# Reading the interface of a minibinder for UDP-N-acetylglucosamine kinase

The starting design is a 75-residue minibinder that rests three helices and their connecting loops against UDP-N-acetylglucosamine kinase from Actinomycetes.

Target: MSAADAPHAVLLTGTVGAGKTTVAAAVGDLLMAAGVPNAVVDLDELRRSWPCPPGDPFNLDLELRNLGPVAANYLDAGARRLVLAGVVETRVHVERYRDVLGIGLTVCRLRVDPAVVQQRLVRRHGGDGPALRWHAKRAVELEDVLDSVQAYEVEVVAGLDPPALVAQGVLQALGWS

Starting design: MANLSEERREAVIAELLEDVRDWLEESPVGIDPEAAVEEYKKRYENFSDELLIIAVQLQRWENGDHDPEGFGDLQ

Predicted starting complex, target first:
Amino acid sequence: MSAADAPHAVLLTGTVGAGKTTVAAAVGDLLMAAGVPNAVVDLDELRRSWPCPPGDPFNLDLELRNLGPVAANYLDAGARRLVLAGVVETRVHVERYRDVLGIGLTVCRLRVDPAVVQQRLVRRHGGDGPALRWHAKRAVELEDVLDSVQAYEVEVVAGLDPPALVAQGVLQALGWS
Amino acid sequence: MANLSEERREAVIAELLEDVRDWLEESPVGIDPEAAVEEYKKRYENFSDELLIIAVQLQRWENGDHDPEGFGDLQ
């Protein structure tokens, strides 16, 4: 592990329904099987607070404020890899994550066929209703943002692949094997 | 360093593909199973020995095989 002695993080990003959290958990499990101390963080859980402040409807400032101490605690506990799942829309926000984490960060986009994303959203939210409509529209909007801004260094095509295979591909793309 | 014989690599990949086949049977989209399995096999063939070992160790563990001797074929 000489070249990998320094702690490093991956931010698994992608649109709503891309499987970010499921794949992040699978990456953590692979790291465990490899004997690599790690922690997995669903960034949505660090911003799940109501109400959101005006001008920050996704509560991103609070998420970053929570992430700093959380990451520090995991690193102090011995984690050598952090696996973060979340949405990042701009290069400015990527740099905020780098600043808060204080370790190397690779942003990895999970690309999923839009039709598959929509099918997953239907399964998650049930039939046609306000929650499904909002998330389906949001998924398209985020896909366009990711395509145009390209605030990521690595891309893994998830498609219909099993989450375990997607996670194996993430490790391969990062060189974390 | 991890080092698998060609025969052992093929066996490990075949074992990994068993979970892939189970996943495909539950997939909600109509995919040609033969083409999909062949594509996944090619992806596994590009993995390092170390990554293949990590992947199959985790798969065996998740399937309830915690026997340390169950990894002897990976040496």

Binder helices 1 and 2 meet the target's Leu160–Pro162 loop and the helix after it, while helix 3 reaches across to target Asp29–Ala34. All structures and binding outcomes here are computed predictions, not measurements. Each candidate makes substitutions in the current lead, the best binder so far, and is compared with it.

## Leu58 to Ala

Leu58, in helix 3, lies against target Asp29, Leu30 and Ala33. What does trimming it to alanine do?

Result: Predicted binding is about the same, and the lead stays. Ala58 still reaches Leu30, so the other contacts seem dispensable.

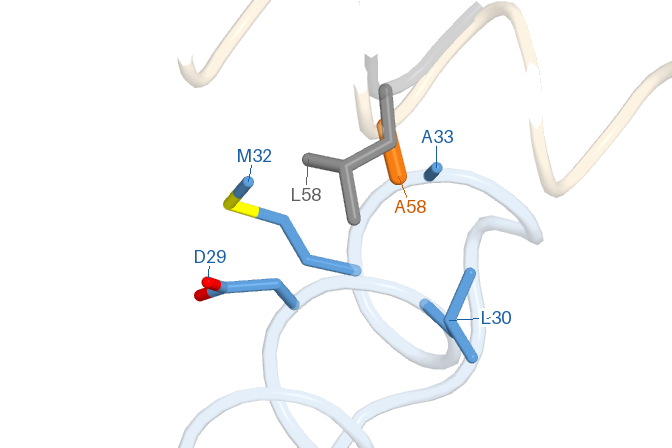
Leu58 to Ala, old side chain gray and new orange, with target Asp29, Leu30, Met32 and Ala33 in blue. In every panel, a dashed line is a polar contact in that particular model; the text counts only contacts that most of the models share.

## Tyr40 to Leu

Tyr40, in helix 2, hydrogen-bonds to target Asp161 and touches Leu165. How does leucine compare?

Result: The candidate underperforms in silico and has no reliable pose. Leucine lacks both ring and hydroxyl, which may explain the loss.

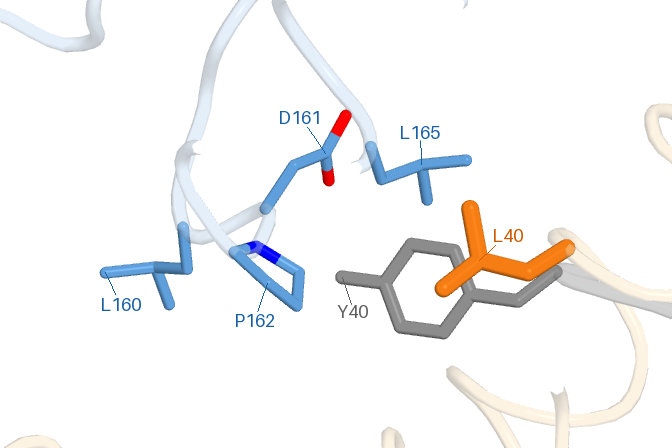
Tyr40 to Leu, overlaid on the earlier pose, near target Asp161 and Leu165.

## Ala55 to Phe

Ala55, in helix 3, touches target Gln168. What happens with a bulky phenylalanine here?

Result: The substitution is predicted to boost binding greatly and is carried forward. Phe55 contacts target Leu30, Ala164, Leu165 and Gln168, probably filling a largely hydrophobic space between two helices. Binder Trp23 gains a hydrogen bond to the target's Asp161 backbone, while binder Tyr44 and Asn46 lose their hydrogen bonds across the interface.

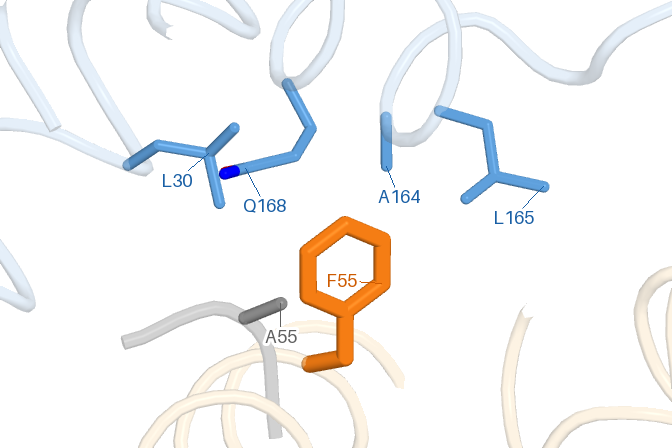
Ala55 to Phe among target Leu30, Ala164, Leu165 and Gln168.

## Arg43 to Asn

Arg43, in helix 2, forms a salt bridge with target Asp161. How does asparagine fare?

Result: It underperforms badly in silico, with no dependable pose. A short, neutral amide cannot replace the charge pair, which likely anchors this helix.

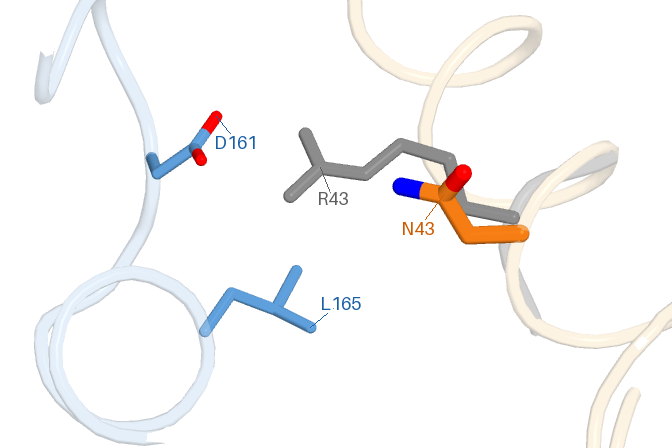
Arg43 to Asn, overlaid on the earlier pose, near target Asp161 and Leu165.

## Tyr40 to Met and Arg43 to Glu

Both helix 2 residues bond to target Asp161. What follows when methionine and glutamate replace them?

Result: Predicted binding diminishes sharply, and the pose is uncertain. Methionine has no hydroxyl and glutamate may repel Asp161, though their effects cannot be separated.

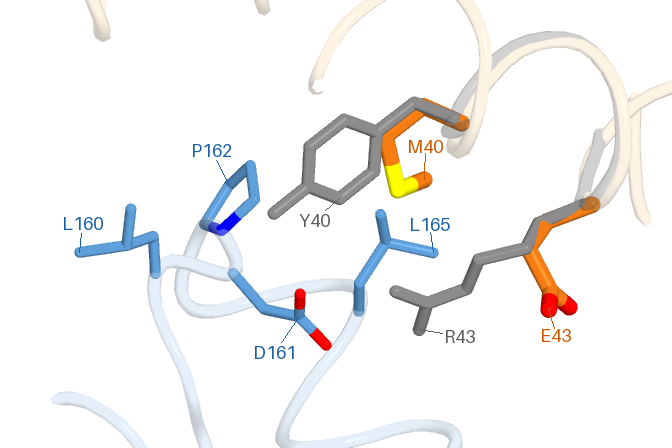
Tyr40 to Met and Arg43 to Glu, overlaid on the earlier pose, near target Asp161 and Leu165.

## Arg43 to Ala and Leu58 to Phe

Arg43 pairs with target Asp161, while Leu58 meets target Asp29, Leu30 and Ala33. What if the first shrinks and the second grows?

Result: This candidate heavily underperforms in silico, without a settled placement. Losing the salt bridge fits the earlier Arg43 outcomes, but Phe58 could contribute.

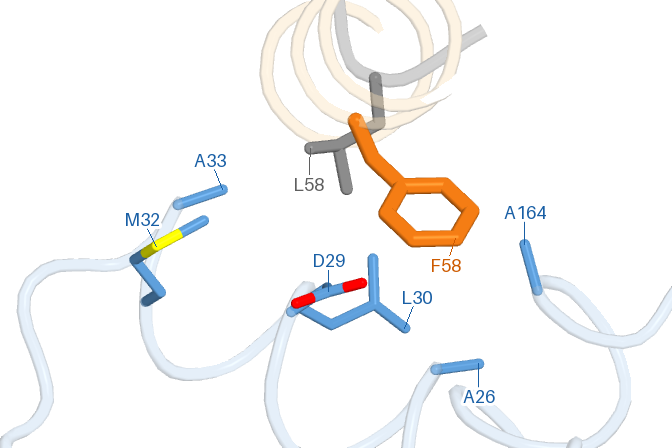
Leu58 to Phe beside target Asp29, Leu30 and Ala33.

## Glu26 to Lys

Glu26, in helix 1, hydrogen-bonds through its backbone to target Arg123. Does reversing its charge matter?

Result: The prediction is essentially unchanged, and the lead stays. Lys26 keeps the bond, which presumably does not depend on side-chain charge.

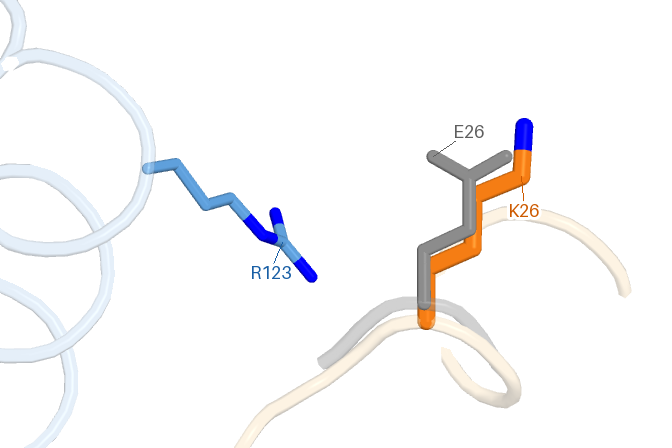
Glu26 to Lys beside target Arg123.

## Ile31 to Leu and Phe47 to Asn

These loop residues touch target Leu160 and Leu165, respectively. How do leucine and asparagine serve in their places?

Result: Together they are predicted to diminish binding greatly, and no trustworthy pose emerges. Polar asparagine may suit Leu165 poorly, although neither substitution is tested alone.

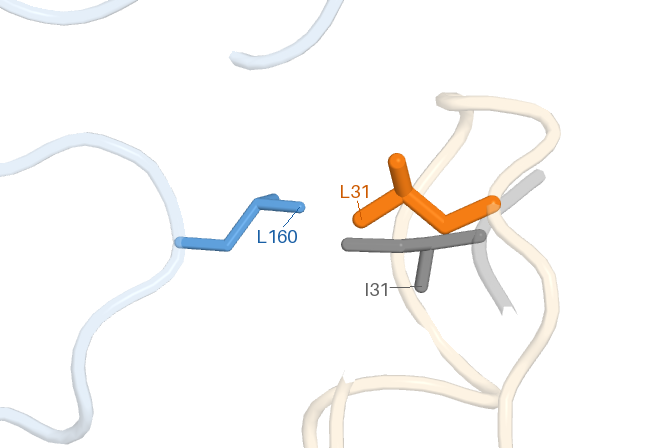
Ile31 to Leu beside target Leu160.

## Tyr40 to Val

In the current lead, Tyr40 hydrogen-bonds to the side chain and backbone of target Asp161 and touches Pro162 and Leu165. What does valine do here?

Result: It underperforms in silico. The pose shifts and Val40 retains only Leu165, while binder Glu26 gains a salt bridge to target Arg123. As with leucine, the likely cost is losing hold of Asp161.

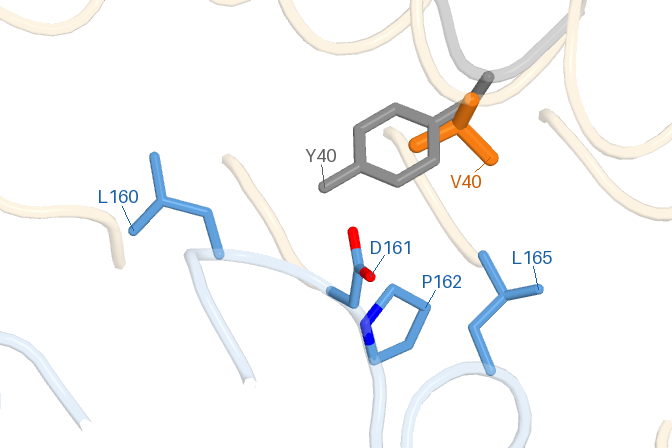
Tyr40 to Val near target Asp161, Pro162 and Leu165.

## Tyr40 to Arg and Phe47 to Leu

Both binder rings touch target Leu165, and Tyr40 also bonds to target Asp161. How do arginine and leucine compare?

Result: Predicted binding falls steeply, leaving the pose unresolved. Arginine could in principle pair with aspartate, but removing both rings may cost too much packing.

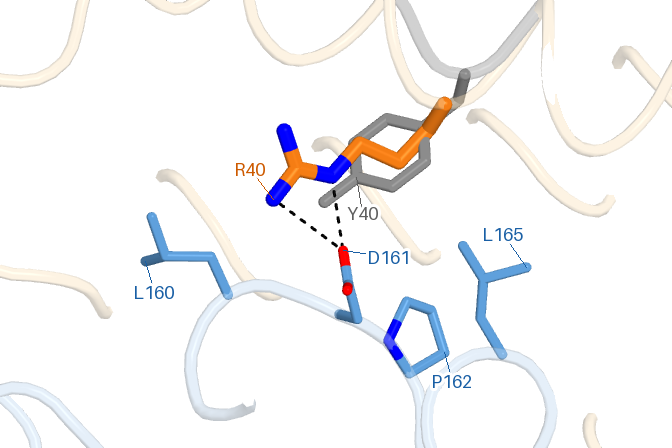
Tyr40 to Arg near target Asp161, Pro162 and Leu165.

## Tyr44 to Ser and Leu58 to Ser

Tyr44, in helix 2, covers target Leu165, and Leu58 sits against target Asp29, Leu30 and Ala33. What comes of serine at both positions?

Result: The pair underperforms by a wide margin in silico and cannot be placed reliably. Since position 58 tolerates alanine, suspicion falls on losing Tyr44, though polar Ser58 may also matter.

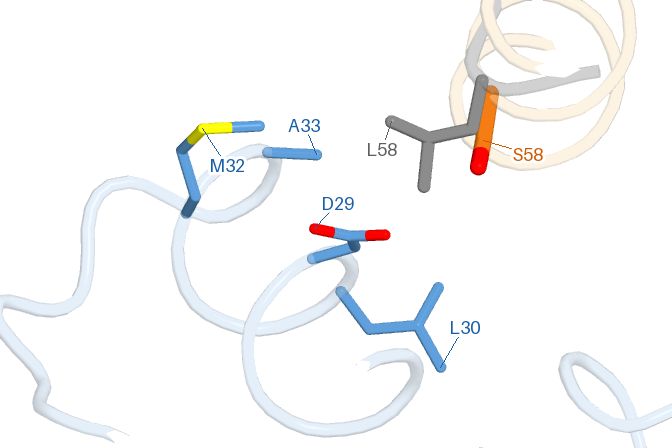
Leu58 to Ser, overlaid on the earlier pose, near target Asp29, Leu30 and Ala33.

## Phe47 to Met and Phe55 to Leu

Phe47 touches target Leu165, and Phe55 spans target Leu30, Ala164, Leu165 and Gln168. What if both stay hydrophobic but are no longer aromatic?

Result: The change is predicted to diminish binding severely. Met47 and Leu55 only graze the target, suggesting that this surface needs size and shape as well as hydrophobicity.

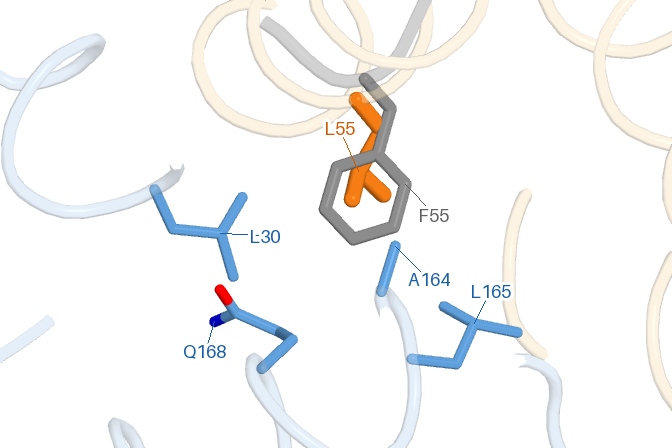
Phe55 to Leu among target Leu30, Ala164, Leu165 and Gln168.

## Glu26 to Asp and Ile31 to Trp

The Glu26 backbone bonds to target Arg123, and Ile31 rests on target Leu160. How do a shorter acid and a large ring fare?

Result: They underperform in silico. Each barely reaches its partner, and binder Val29 loses its contact with Leu160. Tryptophan may distort the binder loop, but its effect is not isolated.

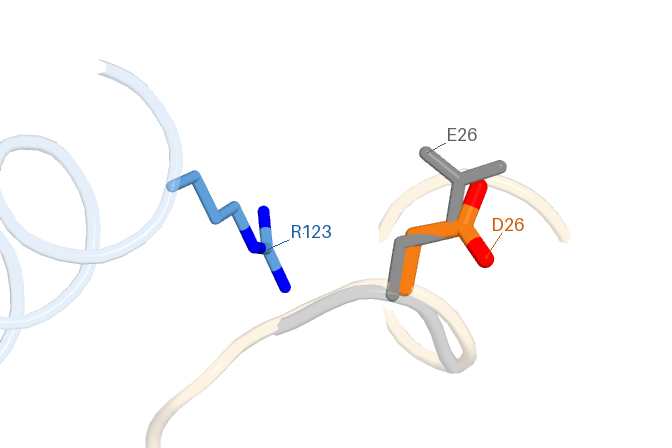
Glu26 to Asp beside target Arg123.

## Leu58 to Ala and Glu62 to Arg

In helix 3, Leu58 touches target Asp29, Leu30 and Ala33, while Glu62 sits near the similarly charged Asp29. What do alanine and arginine bring?

Result: The candidate outperforms in silico and becomes the current lead. Ala58 touches Asp29 and Leu30, Arg62 just brushes Asp29, and binder Ile54 and Trp61 gain contacts with target Leu30 and Met32, respectively. Because Ala58 alone makes little difference in the starting design, relief of charge repulsion is a plausible cause.

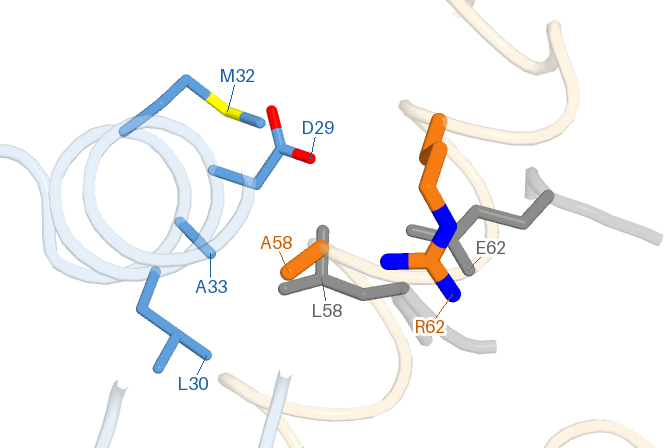
Leu58 to Ala and Glu62 to Arg near target Asp29, Leu30, Met32 and Ala33.

## Ser27 to Asn and Val29 to Gln

In the loop after helix 1, Ser27 has no consistent partner and Val29 only skims target Leu160. What happens with amides at both positions?

Result: The pair is predicted to boost binding and joins the current lead. Asn27 hydrogen-bonds to target Arg123, while Gln29 lies against Leu160 and bonds to its backbone. Together these bonds probably outweigh contacts lost by binder Pro28 and Ile31.

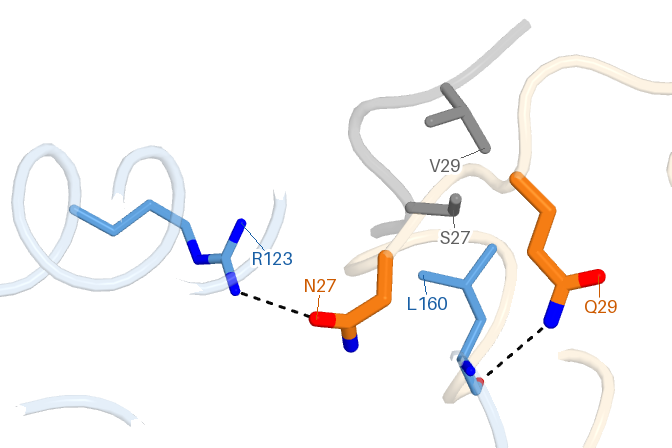
Ser27 to Asn and Val29 to Gln near target Arg123 and Leu160, with the old binder overlaid on the new pose.

## Trp23 to Tyr and Phe55 to Ala

Trp23, in helix 1, bonds to the target's Leu160 backbone and lies along Asp161–Pro163, while Phe55 sits between target Leu30 and Leu165. How do tyrosine and alanine compare?

Result: This combination underperforms in silico. Tyr23 keeps those contacts and adds a bond to the Asp161 backbone, whereas Ala55 scarcely reaches Leu30. The missing phenyl ring is the likelier cause.

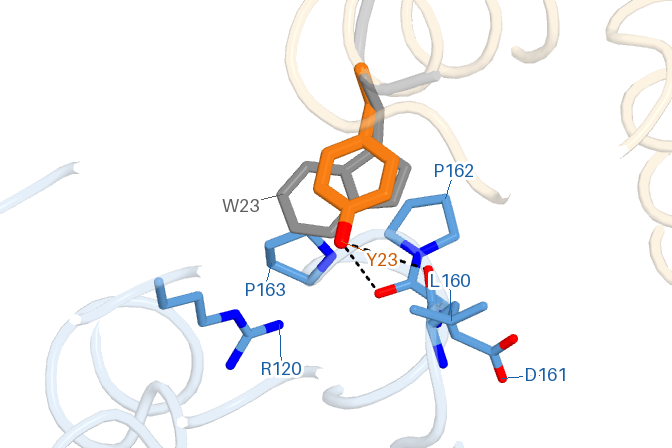
Trp23 to Tyr near target Leu160, Asp161, Pro162 and Pro163.

## Phe47 to Trp and Ala58 to Arg

Phe47 contacts target Leu165, and Ala58 contacts target Asp29 and Leu30. What does enlarging both do?

Result: Predicted binding diminishes greatly, with no convincing pose. Crowding is possible, but there are no contacts to establish the cause.

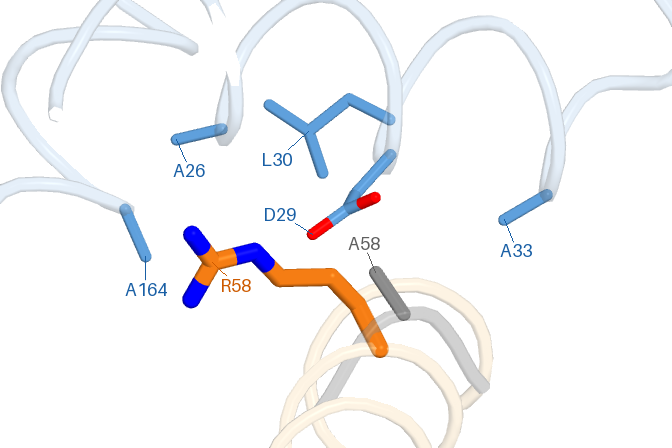
Ala58 to Arg near target Asp29, Leu30 and Ala33.

## What this target wants from a binder

The best design carries Ser27 to Asn, Val29 to Gln, Ala55 to Phe, Leu58 to Ala and Glu62 to Arg. It far outperforms the start in silico, with a confidently modelled interface.

Final design: MANLSEERREAVIAELLEDVRDWLEENPQGIDPEAAVEEYKKRYENFSDELLIIFVQAQRWRNGDHDPEGFGDLQ

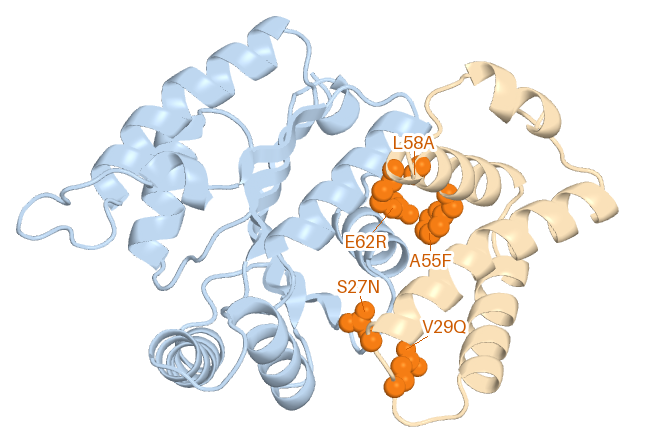
The final complex, target pale blue and binder pale orange, with side chains that differ from the start as orange spheres.

The predictions favor surrounding target Asp161 with a positive charge at binder position 43, a hydrogen-bonding tyrosine at 40 and an aromatic ring at 23. They also favor aromatic packing around target Leu165 from binder Tyr44, Phe47 and especially Phe55, which reaches across to target Leu30.

At the edges, they favor amides at binder positions 27 and 29, bonding to target Arg123 and the Leu160 backbone. They also prefer a small residue at 58 together with Arg62, which forms a salt bridge with target Asp29 in the final model.

The predictions argue against removing the charge of binder Arg43, replacing the central rings with aliphatic or small polar side chains, enlarging positions 47 and 58 together and, probably, leaving an acid beside target Asp29.